# Redesigning an antibody Fv against a Dialister DUF739 family protein

Target, a DUF739 family protein from Dialister (possibly a single domain of it): MRGKERPKFKYDYLRGFIRENFETLANYASFLGISPSTLNDRLNGNTSFTQDDIYKTANFALDRKLTAAEVDLLFFNF

Starting Fv, numbered sequentially along each chain: VH: QVQLQESGPGLVKPSETLSLTCTVSGYSIYSYAIYGWIRQPPGKGLEWIGSIFNGTYTEYNPSLKTRVTISVDTSKNQFSLKLSSVTAADTAVYYCARRAYDDLDVYDESAKLTSIWGQGTMVTVSS VL: QSALTQPPSASGSPGQSVTISCTGTSSDVGGYGYVSWYQQHPGKAPKLMIYENSKRPSGVPDRFSGSKSGNTASLTVSGLQAEDEADYYCSSRLKGLTRVFGGGTKLTVL

Structure prediction before any mutation:
Amino acid sequence: MRGKERPKFKYDYLRGFIRENFETLANYASFLGISPSTLNDRLNGNTSFTQDDIYKTANFALDRKLTAAEVDLLFFNF
Amino acid sequence: QVQLQESGPGLVKPSETLSLTCTVSGYSIYSYAIYGWIRQPPGKGLEWIGSIFNGTYTEYNPSLKTRVTISVDTSKNQFSLKLSSVTAADTAVYYCARRAYDDLDVYDESAKLTSIWGQGTMVTVSS
Amino acid sequence: QSALTQPPSASGSPGQSVTISCTGTSSDVGGYGYVSWYQQHPGKAPKLMIYENSKRPSGVPDRFSGSKSGNTASLTVSGLQAEDEADYYCSSRLKGLTRVFGGGTKLTVL
Repeated sequence: MRGKERPKFKYDYLRGFIRENFETLANYASFLGISPSTLNDRLNGNTSFTQDDIYKTANFALDRKLTAAEVDLLFFNF
Repeated sequence: QVQLQESGPGLVKPSETLSLTCTVSGYSIYSYAIYGWIRQPPGKGLEWIGSIFNGTYTEYNPSLKTRVTISVDTSKNQFSLKLSSVTAADTAVYYCARRAYDDLDVYDESAKLTSIWGQGTMVTVSS
Repeated sequence: QSALTQPPSASGSPGQSVTISCTGTSSDVGGYGYVSWYQQHPGKAPKLMIYENSKRPSGVPDRFSGSKSGNTASLTVSGLQAEDEADYYCSSRLKGLTRVFGGGTKLTVL
């Protein structure tokens, strides 16, 4: 068990959210203001999503704010 | 205090490009906000044209997508609309608008949405 | 191109309540699309009255209320006043990237 080192987040729900609301990874990368290659690094766990990324998604991806449970599912899922 | 003001030619000839600018005061165009263009033909309803988020991400009405470009001029804190190949059907009042929450706390469900619109500018497409 | 369906007109007397409907599909109002309502007086820009189905911006009185059930959203204006006479538009986001408006409802205060 590696729970004490650094969490390895899974982004299956975020990938589904992106497909549903942005259609492509390139569109979501543009929404976050990052390159597609930077987004791929984050989705593959090579780098972390920033607070800026999470804030933009939680407040502007839909016509509403995401709940804490939704943010947890998208960005902090194990 | 945030204010938005549309500007541009009120008359455009058929087949030419309609070009409008929205000047934003009170906030950077790259603030956490959605900036959009909406139009309203005389005596008719509202139609969303497109939006730009954080200066980097655009969405367009699919019915207009091949003719529309929304862009930003950061040096003037403005965003613009270009609509190519116009016809009489593009005659409308054009509004720019800003949508943002009044609190930057991610989880504050009590935060209020603000939606601020310019006064609108009439654009007529005519020979 | 998809429009949300609103009645073209509604009316009520001062002090009464009026409900304006906004009917969409399972792809917008009934699904992922949260509903906003805008008030527009003649010659003026629209003003946001309701967002996220039922929330009010600052400065909008609580006699304006919104709800959603199935594919239909509703705006209720209670305690009607003369200044409530205006056009009212609903708006929702379609699944994907498109935002749509209803056709508008002219509210007359008798």

All structures and binding outcomes here are computed predictions, and none has been measured.

## Heavy-chain CDR3 and CDR2

The first mutant carries heavy-chain R99K, in CDR3, where the arginine only grazes the target's Phe60, Leu62 and Asp63. Its predicted binding parallels that of the starting design. Lysine still brushes Phe60 and Asp63 and keeps the positive charge, which is probably enough for such light contact. Arg99 stays.

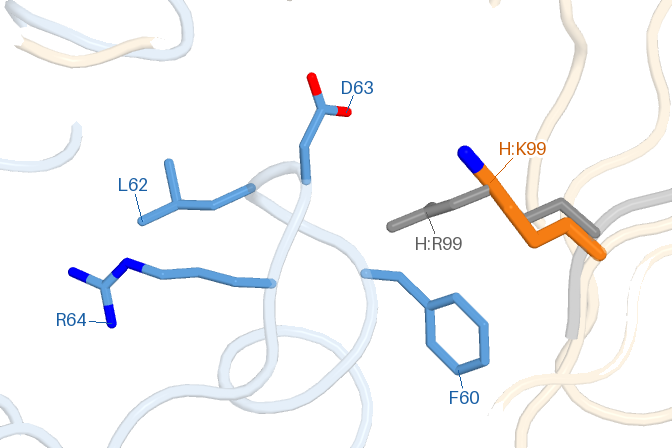
Heavy-chain R99K, with the old side chain in gray, the new one in orange, and target Phe60, Leu62, Asp63 and Arg64 in blue. Throughout, dashed lines are the polar contacts of just the one model drawn; some don't hold up in repeat predictions, and the text doesn't count them.

Heavy-chain D103S replaces a CDR3 aspartate that makes only glancing contact with target Tyr55. In this mutant, the modelled interaction is strengthened. Serine lightly touches target Tyr55 and Lys65, and over in CDR2, heavy-chain Asn54 gains a hydrogen bond to the backbone of target Phe31. Losing a carboxylate that had no charged partner may make the loop easier to bury, though the local contacts explain little. D103S is carried forward.

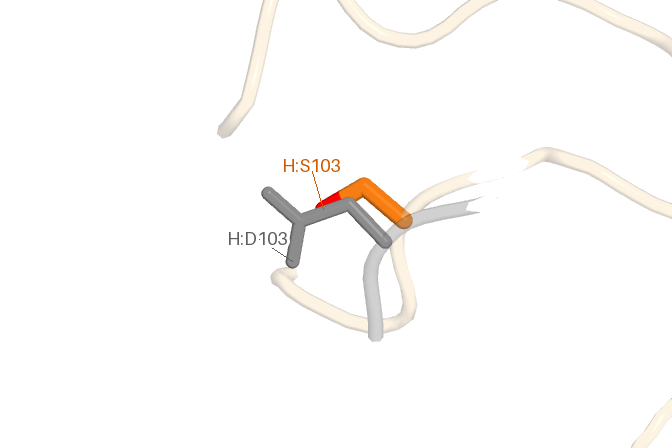
Heavy-chain D103S, with no target residue close enough to be drawn.

Heavy-chain F53Y adds a hydroxyl to a CDR2 ring that rests against the target's Phe31, Lys56 and Phe60. The mutant is predicted to bind more loosely than the best design so far. Tyrosine keeps only the contact with Phe31, and neighboring heavy-chain Asn54 loses its hydrogen bonds to target Lys56 and the backbone of Phe31 and Leu32. New contacts, including those from heavy-chain Thr56 to target Phe31 and Gly33, do not compensate. The site seems to suit a plain nonpolar ring, with little room for a hydroxyl, and Phe53 stays.

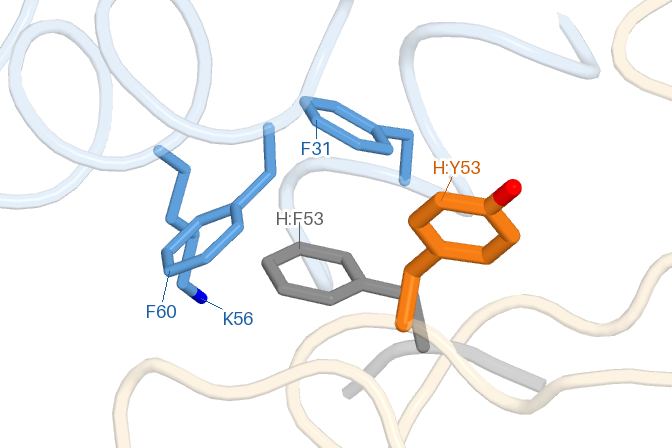
Heavy-chain F53Y, shown with target Phe31, Lys56 and Phe60.

Heavy-chain F53P takes the same ring away from target Phe31, Lys56 and Phe60 and puts proline in its place. This mutant is expected to bind far less avidly than the best design so far. It has no reliably predicted pose, so its contacts cannot be read. Proline probably cannot span the target's phenylalanines, and it may also distort CDR2. The change is dropped.

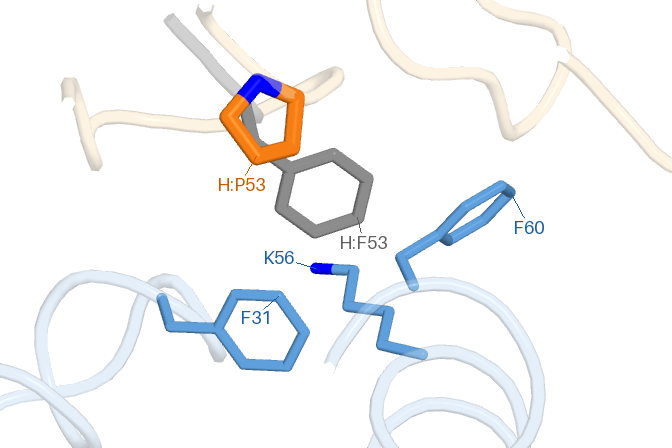
Heavy-chain F53P, shown with target Phe31, Lys56 and Phe60.

## Light-chain CDR1 and CDR3

Light-chain G30L adds a side chain at a CDR1 position that has no consistent contact with the target. The mutant outperforms the best design so far in predicted binding. Leucine makes no consistent contact either, while light-chain Leu97 shifts its packing from target Asn21 to Glu23. The contacts do not explain the gain, although replacing a flexible glycine could steady the loop. G30L joins D103S.

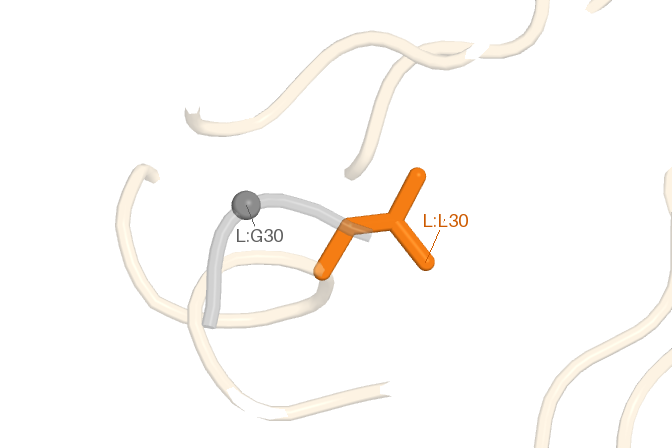
Light-chain G30L, with no target residue near enough to appear.

Light-chain R93L removes a CDR3 arginine that, in the current model, lies against target Asp63 and hydrogen-bonds to the backbone of target Asn21. The computed interaction is greatly weakened, and no dependable pose emerges. Leucine offers neither a side-chain hydrogen-bond donor nor a positive charge, both of which likely matter beside an aspartate and exposed backbone. Arg93 stays.

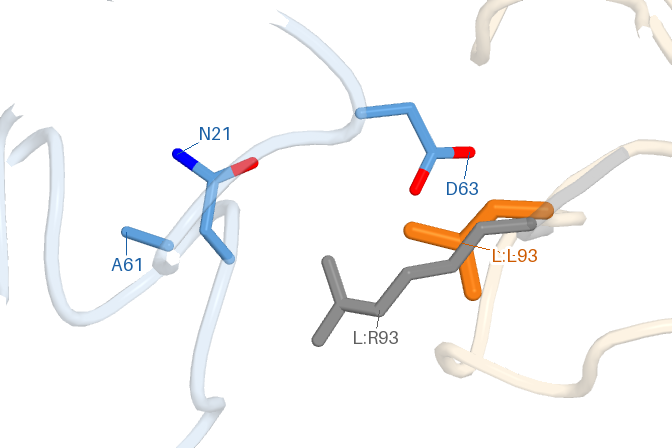
Light-chain R93L, superimposed on the earlier design and shown with target Asn21, Ala61 and Asp63.

## The heavy chain near target Lys56 and Phe60

Heavy-chain A100T enlarges a CDR3 alanine that has no lasting contact with the target. The mutant is predicted to bind more tightly than the best design so far. Threonine packs against target Phe60, and heavy-chain Leu104 now meets Asn59 and Phe60, with its backbone hydrogen-bonding to Asn59. Heavy-chain Tyr32, Leu104 and Val106 all give up their packing on target Tyr55. The branched side chain appears to fill space that alanine left empty, settling the loop around Phe60. A100T is kept alongside the earlier changes.

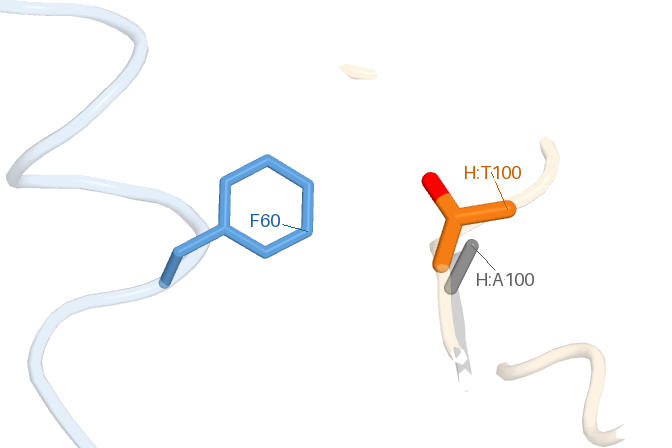
Heavy-chain A100T, shown with target Phe60.

Heavy-chain T100I exchanges that threonine, now resting on target Phe60, for isoleucine. The mutant is expected to bind about as well as the best design so far. Isoleucine also packs on Phe60. Among the shifts elsewhere, heavy-chain Tyr101 gains contact with target Arg64, while heavy-chain Asn54 loses its bonds to target Leu32 and Lys56. Both threonine and isoleucine branch at the beta carbon, so shape probably matters more here than the hydroxyl. Thr100 stays.

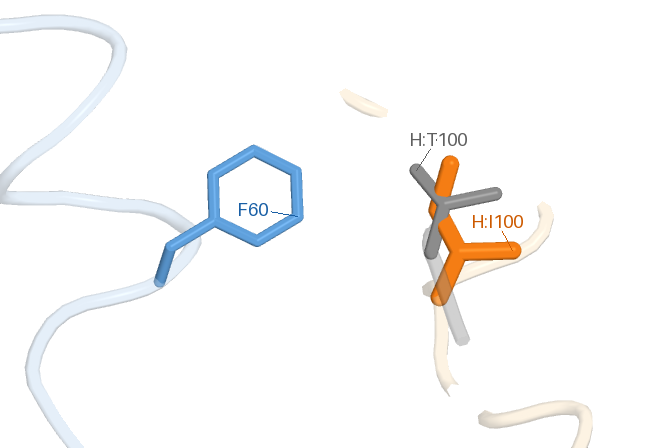
Heavy-chain T100I, shown with target Phe60.

Heavy-chain S31G strips the side chain from a CDR1 serine that does not consistently touch the target. Predicted binding parallels that of the best design so far. Glycine makes no regular contact either, which suggests that this side chain contributes little. The change is not adopted.

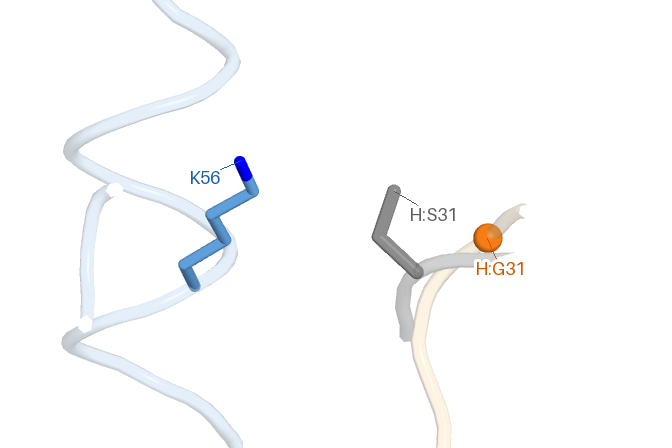
Heavy-chain S31G, shown with target Lys56.

## Around target Phe22 and Glu23

Heavy-chain Y57F removes the hydroxyl from a CDR2 tyrosine that lies across the target's Phe22, Asn27, Ser30 and Phe31. In this mutant, the modelled interaction is preserved. Phenylalanine covers the same residues, so the ring seems to do the work on this partly aromatic patch. With nothing gained, Tyr57 stays.

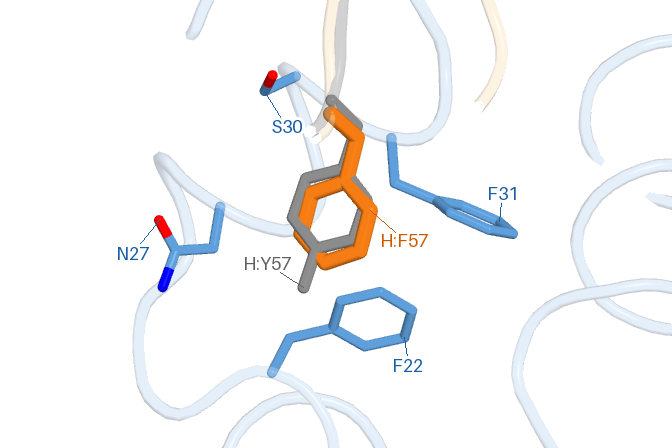
Heavy-chain Y57F, shown with target Phe22, Asn27, Ser30 and Phe31.

Light-chain L97M alters a CDR3 leucine that now only skims target Asn21 and Phe22. The mutant is predicted to bind with much the same tightness as the best design so far. The longer, more flexible methionine packs on target Phe22 and Glu23, while heavy-chain Asn54 loses its packing on target Lys56. The extra contact may be too peripheral to count for much, and Leu97 stays.

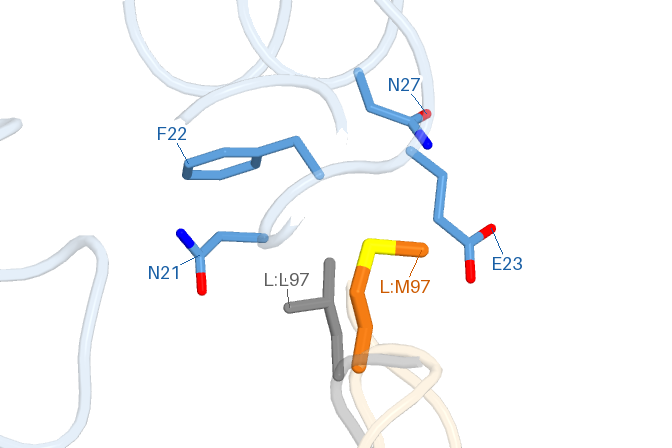
Light-chain L97M, shown with target Asn21, Phe22, Glu23 and Asn27.

Next door, light-chain G96P replaces a glycine in faint contact with target Glu23. This mutant is expected to bind about as avidly as the best design so far. Proline packs against Glu23, as does light-chain Leu97. The loop appears to accept the rigid residue, but nonpolar contact with a glutamate probably offers little. Gly96 stays.

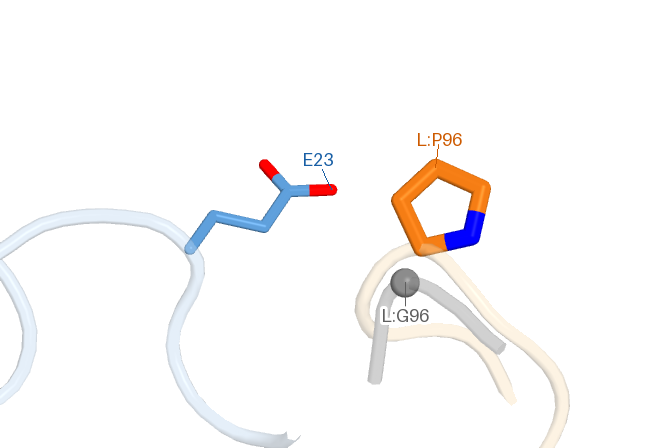
Light-chain G96P, shown with target Glu23.

Heavy-chain Y57P puts proline in place of the ring that covers target Phe22, Asn27, Ser30 and Phe31. In predicted binding, the mutant falls far short of the best design so far. Proline makes no stable contact, and the pose shifts: heavy-chain Phe53 leaves target Phe31, and heavy-chain Tyr32 moves from target Lys56 and Phe60 to Tyr55. New hydrogen bonds to target Asp52 and Lys56 do not make up for this. Since phenylalanine is tolerated here, the likely cause is the missing aromatic ring, perhaps along with strain in the backbone. The change is dropped.

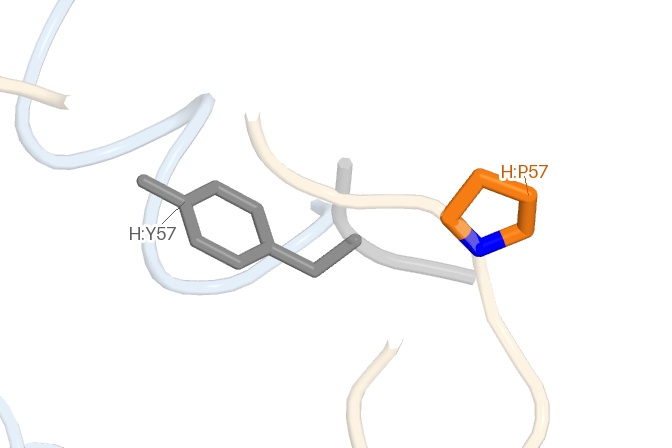
Heavy-chain Y57P, with the two designs superimposed and no target residue close enough to be drawn.

## Contacts with the target's backbone

Light-chain R93S shortens the arginine that packs on target Asp63 and, in the current model, hydrogen-bonds to the backbone of target Ala61. The computed interaction is greatly weakened. The Fv takes a different pose, in which serine merely grazes target Gly33. Neither a small polar residue nor the leucine tried earlier can stand in here, suggesting that arginine's reach, charge and hydrogen bonding help fix the orientation. Arg93 stays.

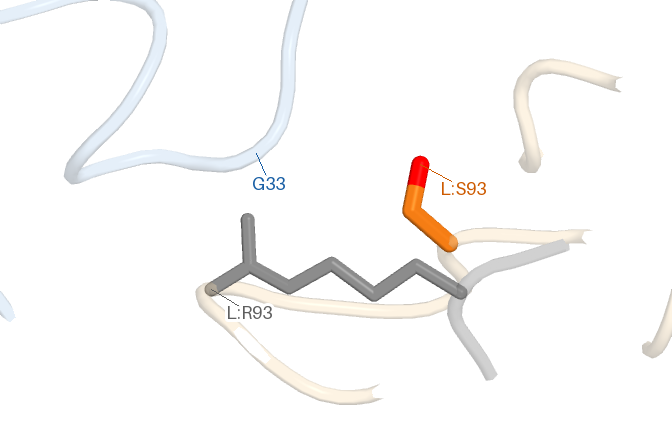
Light-chain R93S, with the two designs superimposed and target Gly33 drawn.

Heavy-chain N54L replaces a CDR2 asparagine that hydrogen-bonds to the backbone of target Phe31 and Leu32, and both bonds to and packs on target Lys56. The mutant is predicted to bind more loosely than the best design so far. Leucine, similar in size, keeps the packing on Lys56 but loses the hydrogen bonds. Gains elsewhere, such as heavy-chain Val106 returning to target Tyr55, fall short. Phe31 and Leu32 end a helix, and their exposed backbone probably needs a polar partner. Asn54 stays.

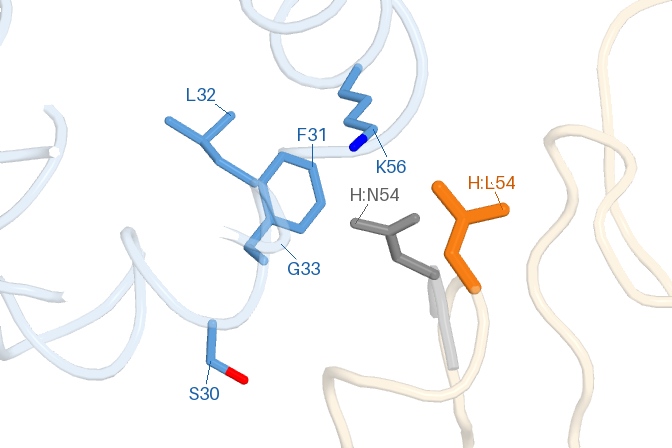
Heavy-chain N54L, shown with target Ser30, Phe31, Leu32, Gly33 and Lys56.

## The whole interface

The best design overall carries heavy-chain A100T and D103S and light-chain G30L. It is predicted to bind far better than the starting Fv, and its interface is modelled with confidence.

Its sequence: VH: QVQLQESGPGLVKPSETLSLTCTVSGYSIYSYAIYGWIRQPPGKGLEWIGSIFNGTYTEYNPSLKTRVTISVDTSKNQFSLKLSSVTAADTAVYYCARRTYDSLDVYDESAKLTSIWGQGTMVTVSS VL: QSALTQPPSASGSPGQSVTISCTGTSSDVLGYGYVSWYQQHPGKAPKLMIYENSKRPSGVPDRFSGSKSGNTASLTVSGLQAEDEADYYCSSRLKGLTRVFGGGTKLTVL

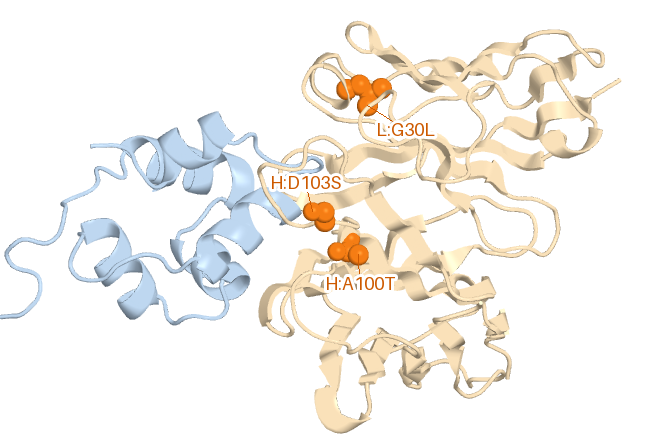
The final complex, with the target in pale blue, the Fv in pale orange, and side chains that differ from the start as orange spheres.

The predictions favor a binder that covers the target's helical patch of Phe22, Phe31 and Phe60 with rings and branched side chains. Heavy-chain position 53 does best with phenylalanine, position 57 takes tyrosine or phenylalanine, and position 100 suits threonine or isoleucine against Phe60. Beside this patch, the models prefer a hydrogen-bonding side chain, heavy-chain Asn54, for the exposed backbone of target Phe31 and Leu32.

At the target loop from Ala61 to Lys65, the predictions favor arginine at light-chain position 93. In the final model, Arg99 of each chain also forms a salt bridge with target Asp63, although lysine served about as well at the heavy-chain position in the starting design. Heavy-chain CDR3 hydrogen-bonds to target Lys65 and does better with serine than aspartate at position 103. Leucine is preferred over glycine at light-chain position 30, for reasons the contacts leave unclear.

The changes to avoid, by these predictions, are proline at heavy-chain 53 or 57, an added hydroxyl at heavy-chain 53, leucine at heavy-chain 54, and leucine or serine at light-chain 93. Extra packing near target Glu23 from light-chain 96 or 97 is tolerated but brings no predicted gain on its own.